# Sequence changes in a nanobody against holo-[acyl-carrier-protein] synthase

The target was holo-[acyl-carrier-protein] synthase from Gordonia: MRISVGCDLIDVADVAESIDTFGDRYLHRVYTEQEVAACEGSAFAERLAARFAAKEAVIKALGMVDVPTPLREIEVVSRAGVPSVVLSGGVARWADACGWSGSSVSLSHTGSQAMAVVMGFVRE

The starting nanobody, numbered sequentially rather than by an antibody scheme, was: EVQLVESGGGLVQAGGSLRLSCVASGITLGEHVMAWYRQPPGNERDWVATILKLISMDADSVKGRFTVSRDNAKNTLYLQMNSLEPEDTATYYCWDKNTNIWGQGTLVTVSS

All structures and mutational effects described here came from computational prediction, not from measurement.

1. The first variant carried D58F in the nanobody's CDR2, where D58 made a backbone hydrogen bond to target R25. The mutation was predicted to stabilize the complex. F58 kept that bond, while binder I55 lost contact with target V30, so the contacts did not explain the gain. This variant became the parent sequence.

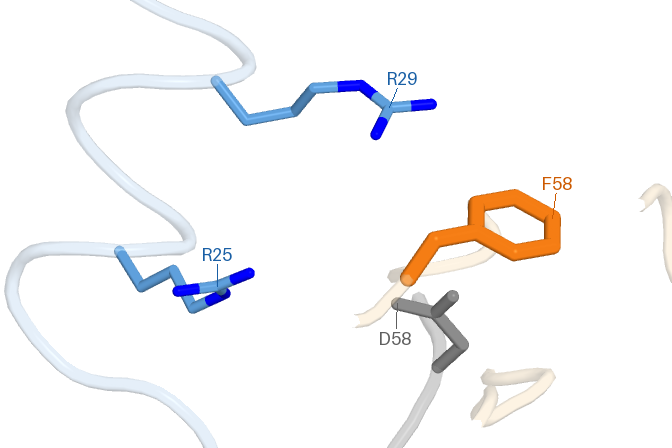
D58F with target R25 and R29, showing the old side chain in gray, the new one in orange and target residues in blue. Dashes in these pictures mark polar contacts in a single prediction; the text goes by what most predictions agree on, which may be fewer bonds.

2. V33A shortened a CDR1 side chain that only grazed target E17. This variant came out behind in the prediction. A33 still brushed E17, and elsewhere binder L54 reached target V15 while binder M57 lost target Y26. Valine's two extra carbons may have helped to hold the neighboring CDR2 in place.

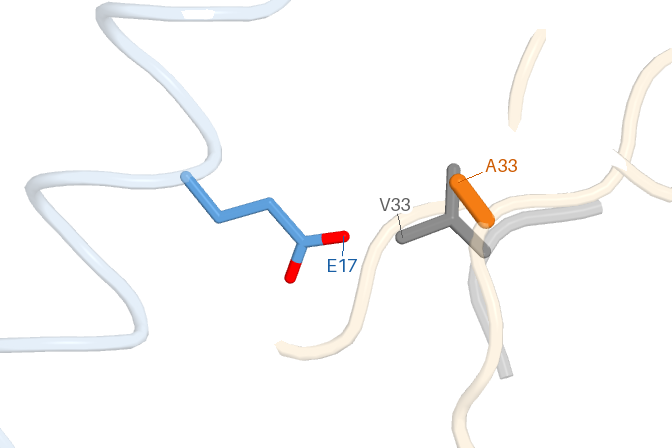
V33A with target E17.

3. S56I put a branched, hydrophobic side chain at a CDR2 position whose backbone hydrogen-bonded to target R29. It was predicted to be deleterious. The bond survived, but neighboring M57 lost contact with target Y26. Isoleucine made no contacts of its own, so it probably added bulk with nothing to bury it against.

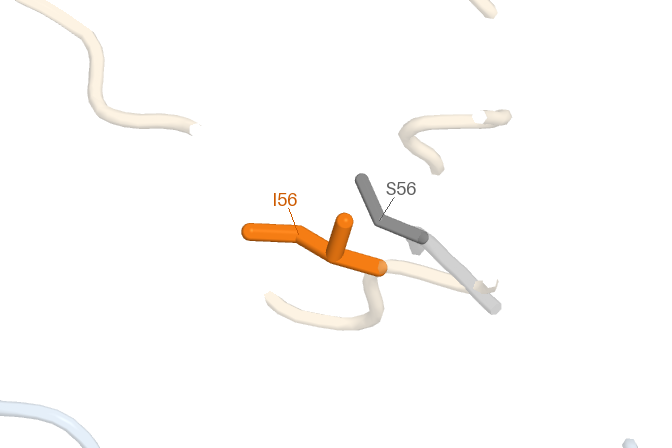
S56I, with no target residue near enough to be drawn.

4. S56M tried a longer, more flexible replacement for the same serine, the backbone partner of target R29. The variant was expected to be a weaker binder than the parent sequence. The hydrogen bond again remained, and binder I55 even regained target V30. Since branched and unbranched hydrophobic residues both lost ground, this position seemed better suited to a small, polar one.

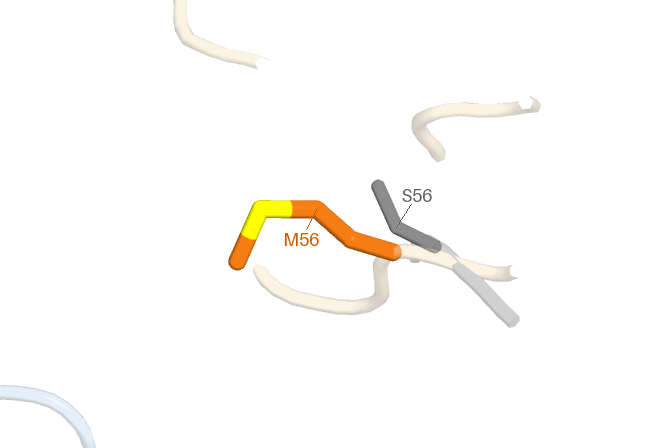
S56M, with no target residue close enough to show.

5. I55K introduced a positive charge in CDR2, where isoleucine rested against the ring of target Y26. It was predicted to destabilize the complex severely. The nanobody could no longer be placed on the target with confidence, so no new contacts could be assigned. A likely cause was the cost of burying a charge on an aromatic surface.

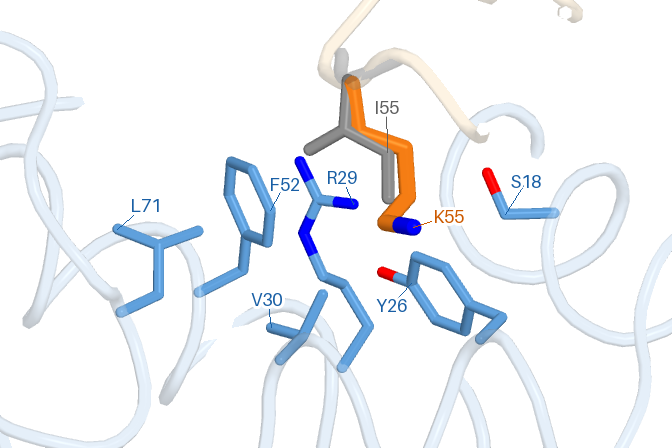
I55K laid onto the earlier design's pose, with target S18, Y26, R29, V30, F52 and L71.

6. L54K placed lysine one position earlier, replacing a leucine that lay against target D14 and F52. The mutation was predicted to be neutral. The nanobody shifted, with K54 contacting target E56 and I59 and hydrogen-bonding to the backbone of target V65, while binder K53 lost its salt bridge to target D14. The new contacts apparently offset the lost ones, and the parent sequence was retained.

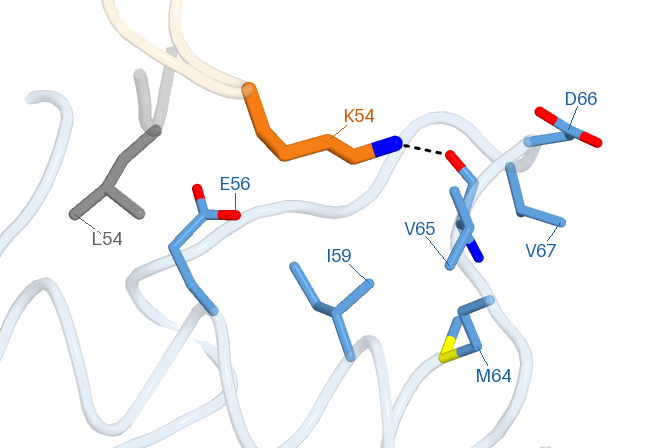
L54K with target E56, I59, M64, V65, D66 and V67, the old binder laid onto the new pose.

7. L54V substituted a shorter hydrophobic residue for that leucine beside target D14 and F52. It came out about level in the prediction. The pose moved again: V54 touched target E56 and L71 and made a backbone hydrogen bond to E56, while binder T50 and L52 left target F22. Position 54 seemed tolerant because the nanobody could settle into another arrangement, one resembling the starting design's.

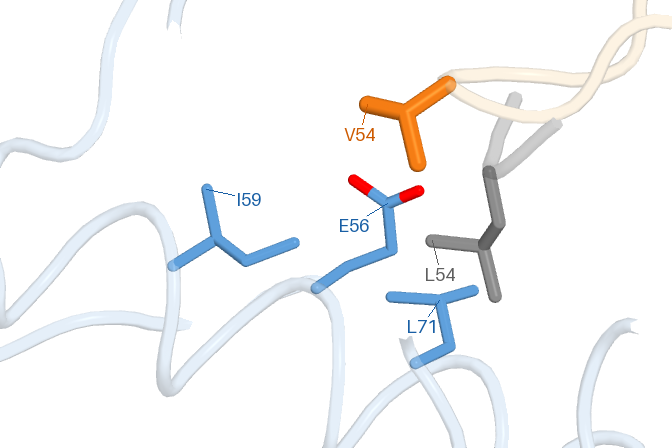
L54V with target E56, I59 and L71, the old binder laid onto the new pose.

8. In CDR3, K97Y replaced a lysine that hydrogen-bonded to target T21. The prediction put this variant behind the parent sequence. Tyrosine made only glancing contact with T21, and the hydrogen bond was gone. A flexible, positive side chain probably suited this helix, which also carries the acidic target residues E17 and D20, better than a rigid ring did.

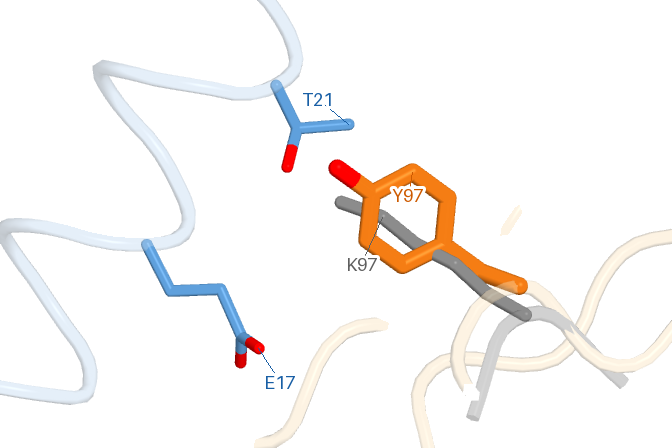
K97Y with target E17 and T21.

9. K53R exchanged one basic residue for another in CDR2, where lysine formed salt bridges with target D11 and D14. Predicted binding was essentially unchanged. In a shifted pose, R53 paired with target D8 and E56, hydrogen-bonded to the backbone of target L9 and contacted target I10 and F52. One pair of acidic partners had apparently been traded for an equally useful pair, and lysine was kept.

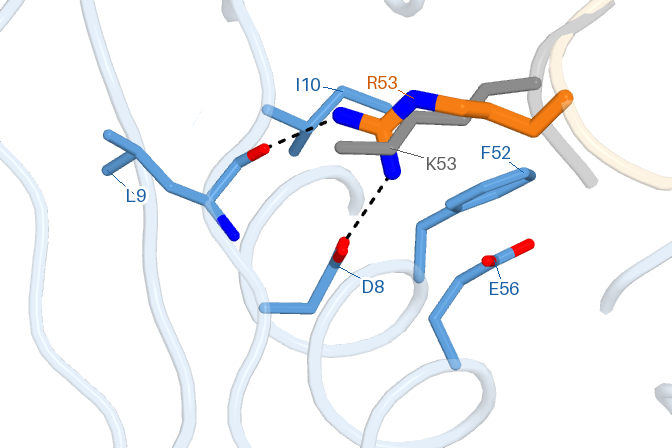
K53R with target D8, L9, I10, F52 and E56, the old binder laid onto the new pose.

10. L52I moved the branch point of a CDR2 side chain that sat against target S18 and F22. It was predicted to destabilize the complex. The pose shifted, I52 met target Y26 instead, and binder K53 and L54 both left target D14, although K53 found target D8. Branching next to the backbone may have fitted poorly against the helix bearing S18 and F22.

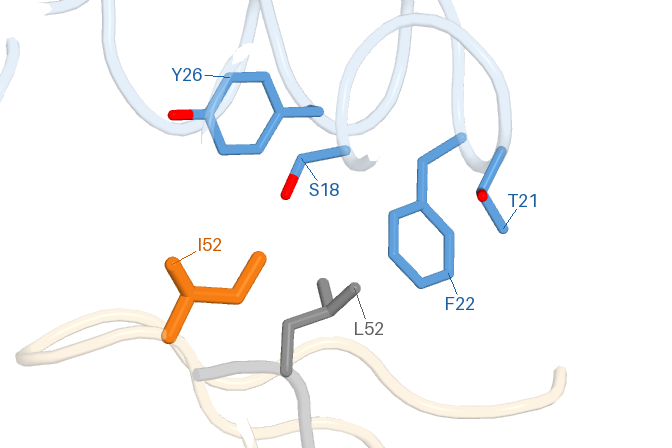
L52I with target S18, T21, F22 and Y26.

11. I55R returned to the isoleucine that leaned on target Y26, this time with arginine. The variant was expected to be a much weaker binder. As with lysine, no reliable placement on the target emerged. The two results together suggested that this site needed a hydrophobic residue, or at least could not accommodate a long, positive one.

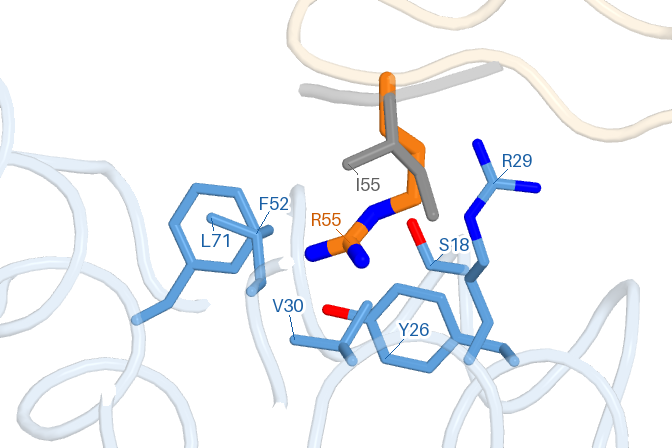
I55R laid onto the earlier design's pose, with target S18, Y26, R29, V30, F52 and L71.

12. A59W greatly enlarged a CDR2 residue that just reached target R25. The mutation was predicted to be strongly deleterious. Tryptophan made the same marginal contact, so the interface offered no clear explanation. The large ring may instead have disturbed the nanobody's own structure.

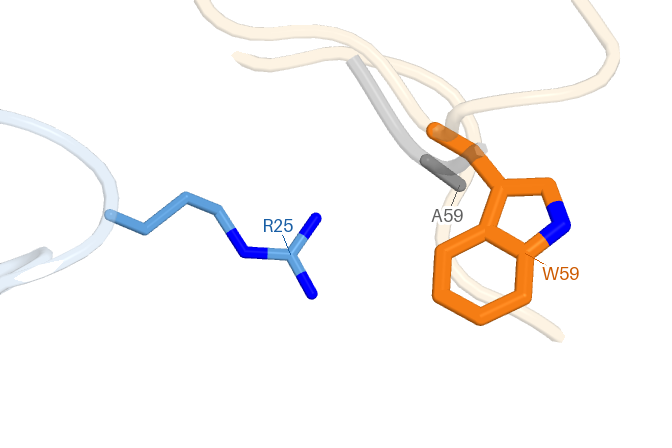
A59W with target R25.

13. T50L placed a larger, fully hydrophobic residue in CDR2, where threonine was in contact with target F22. It came out far behind in the prediction, and the nanobody's position on the target became uncertain. Leucine often pairs well with phenylalanine, but here there may have been room only for a compact side chain.

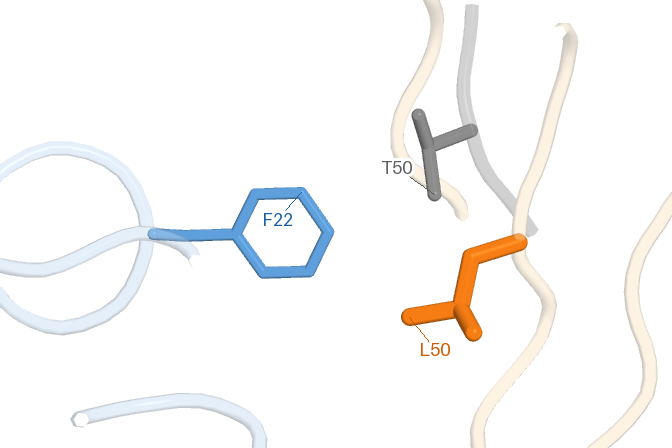
T50L with target F22.

14. E31K reversed the charge of a CDR1 residue that had no persistent target contact in the parent sequence. This variant was expected to be a stronger binder. K31 made no lasting contact either, and the only new feature, binder K63 approaching the like-charged target R25, could not account for the gain. Longer-range electrostatics might have, since E31 had approached target D8 in several earlier poses. The variant became the new parent sequence.

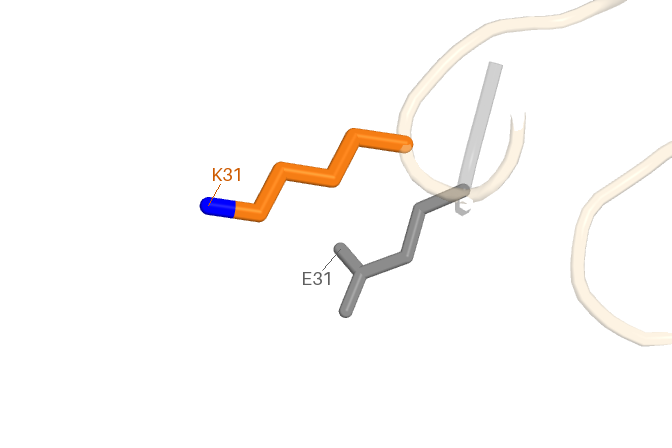
E31K, with no target residue within drawing range.

15. L29I altered another CDR1 residue that lacked a stable contact with the target. The prediction treated it as neutral. I29 also stayed out of the interface, where swapping two similar hydrophobic residues probably mattered little. Leucine was retained.

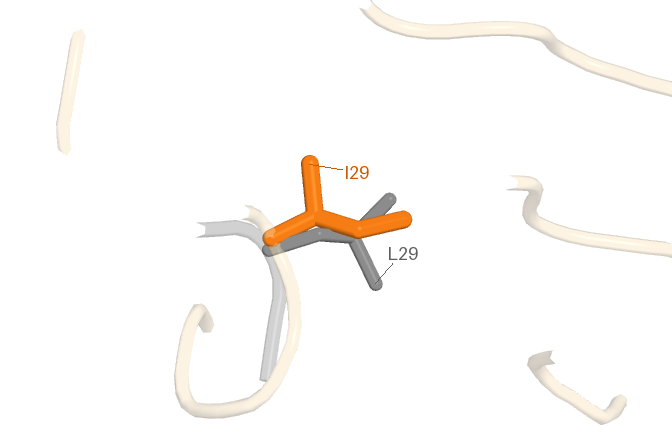
L29I, with no target residue near enough to appear.

16. F58S replaced the phenylalanine introduced earlier, whose backbone hydrogen-bonded to target R25, with a small polar residue. It was predicted to be deleterious. The bond persisted, but binder M57 lost target Y26 and binder L54 gained target V15, just as with V33A. With aspartate and serine both behind phenylalanine, the ring may have helped by supporting the shape of CDR2.

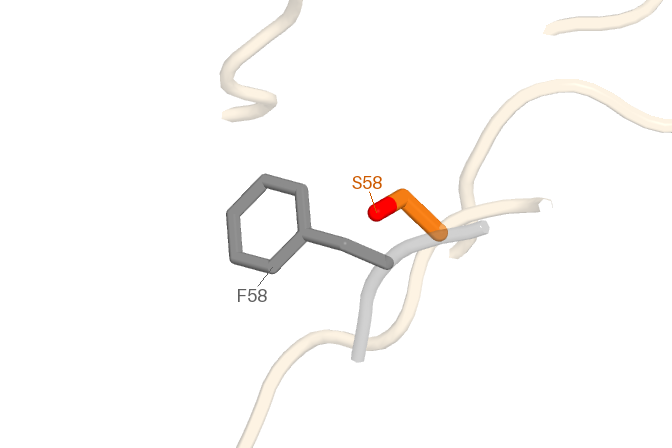
F58S, with no target residue close enough to be drawn.

17. L52D put an acidic side chain in place of the leucine lying against target S18 and F22. The mutation was predicted to be beneficial. D52 hydrogen-bonded to S18 and kept contact with F22, probably improving on leucine by giving the serine hydroxyl a polar partner. Binder L54 gained target V15, and binder I55 exchanged target R29 for F22. Binder W47 left F22 and M57 left target Y26, so that last loss was not always costly. This variant became the parent sequence.

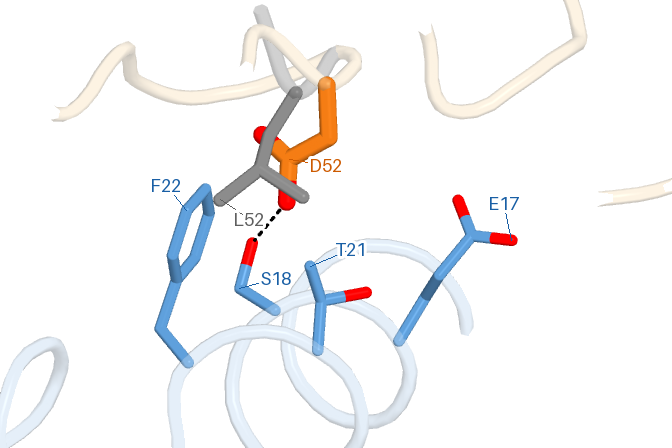
L52D with target E17, S18, T21 and F22.

18. F58Y added a hydroxyl group to a ring that now only skimmed target R25. The variant neither gained nor lost appreciably in the prediction. Y58 had no consistent target contact, which fitted the idea that an aromatic residue here acted indirectly. Phenylalanine stayed.

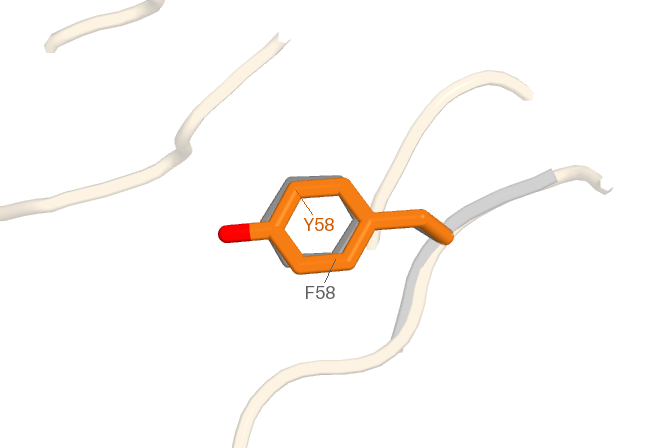
F58Y, with no target residue near enough to show.

19. V33F enlarged the CDR1 valine, which by now rested against target E17. It was predicted to destabilize the complex greatly, leaving no dependable binding pose. The ring probably crowded the target helix. As alanine had also fallen behind, valine appeared close to the preferred size.

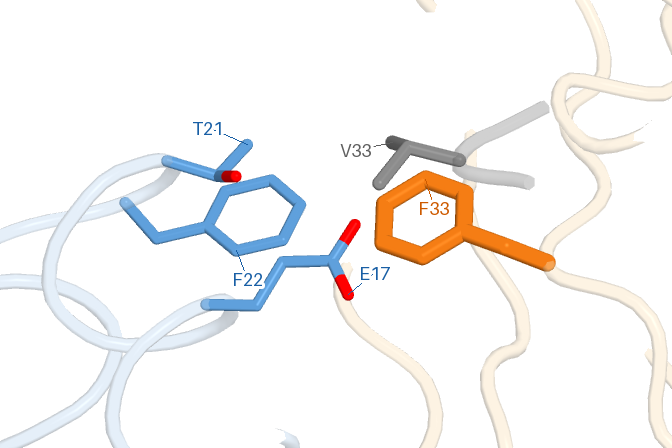
V33F with target E17, T21 and F22.

The best design overall was variant 17, which combined D58F, E31K and L52D. It came out far ahead of the starting nanobody in the prediction, although its modelled interface was only moderately confident. Its sequence was: EVQLVESGGGLVQAGGSLRLSCVASGITLGKHVMAWYRQPPGNERDWVATIDKLISMFADSVKGRFTVSRDNAKNTLYLQMNSLEPEDTATYYCWDKNTNIWGQGTLVTVSS

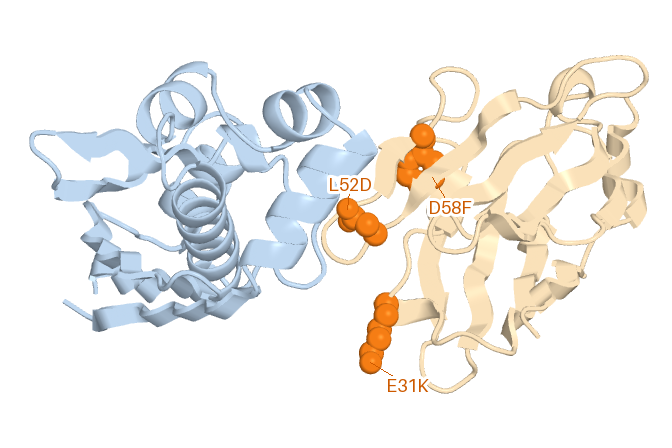
The whole final complex, with the target in pale blue, the binder in pale orange and side chains that differ from the start as orange spheres.

The predictions favored a binder that covered a mostly helical patch of the target with CDR2. Target F22 was central, meeting binder T50, D52, I55 and M57. Position 50 favored compact threonine over leucine, position 52 a short hydrogen-bond acceptor for target S18, and position 55 a hydrophobic residue against target F22 and Y26. Binder L54 covered target D14, V15 and F52 but was replaceable, while W47 and M57 lay against target R25, and the backbone of S56 bonded to target R29.

Around this core, the predictions favored positive side chains, with binder K53 pairing with target D14 and K97 with target D20. They also preferred valine at 33, against target E17, and, with little direct contact, lysine at 31 and an aromatic ring at 58. The changes to avoid, by these predictions, were positive charge at 55, added bulk at 33, 50, 56 or 59, isoleucine at 52, tyrosine at 97, and small replacements at 33 or 58.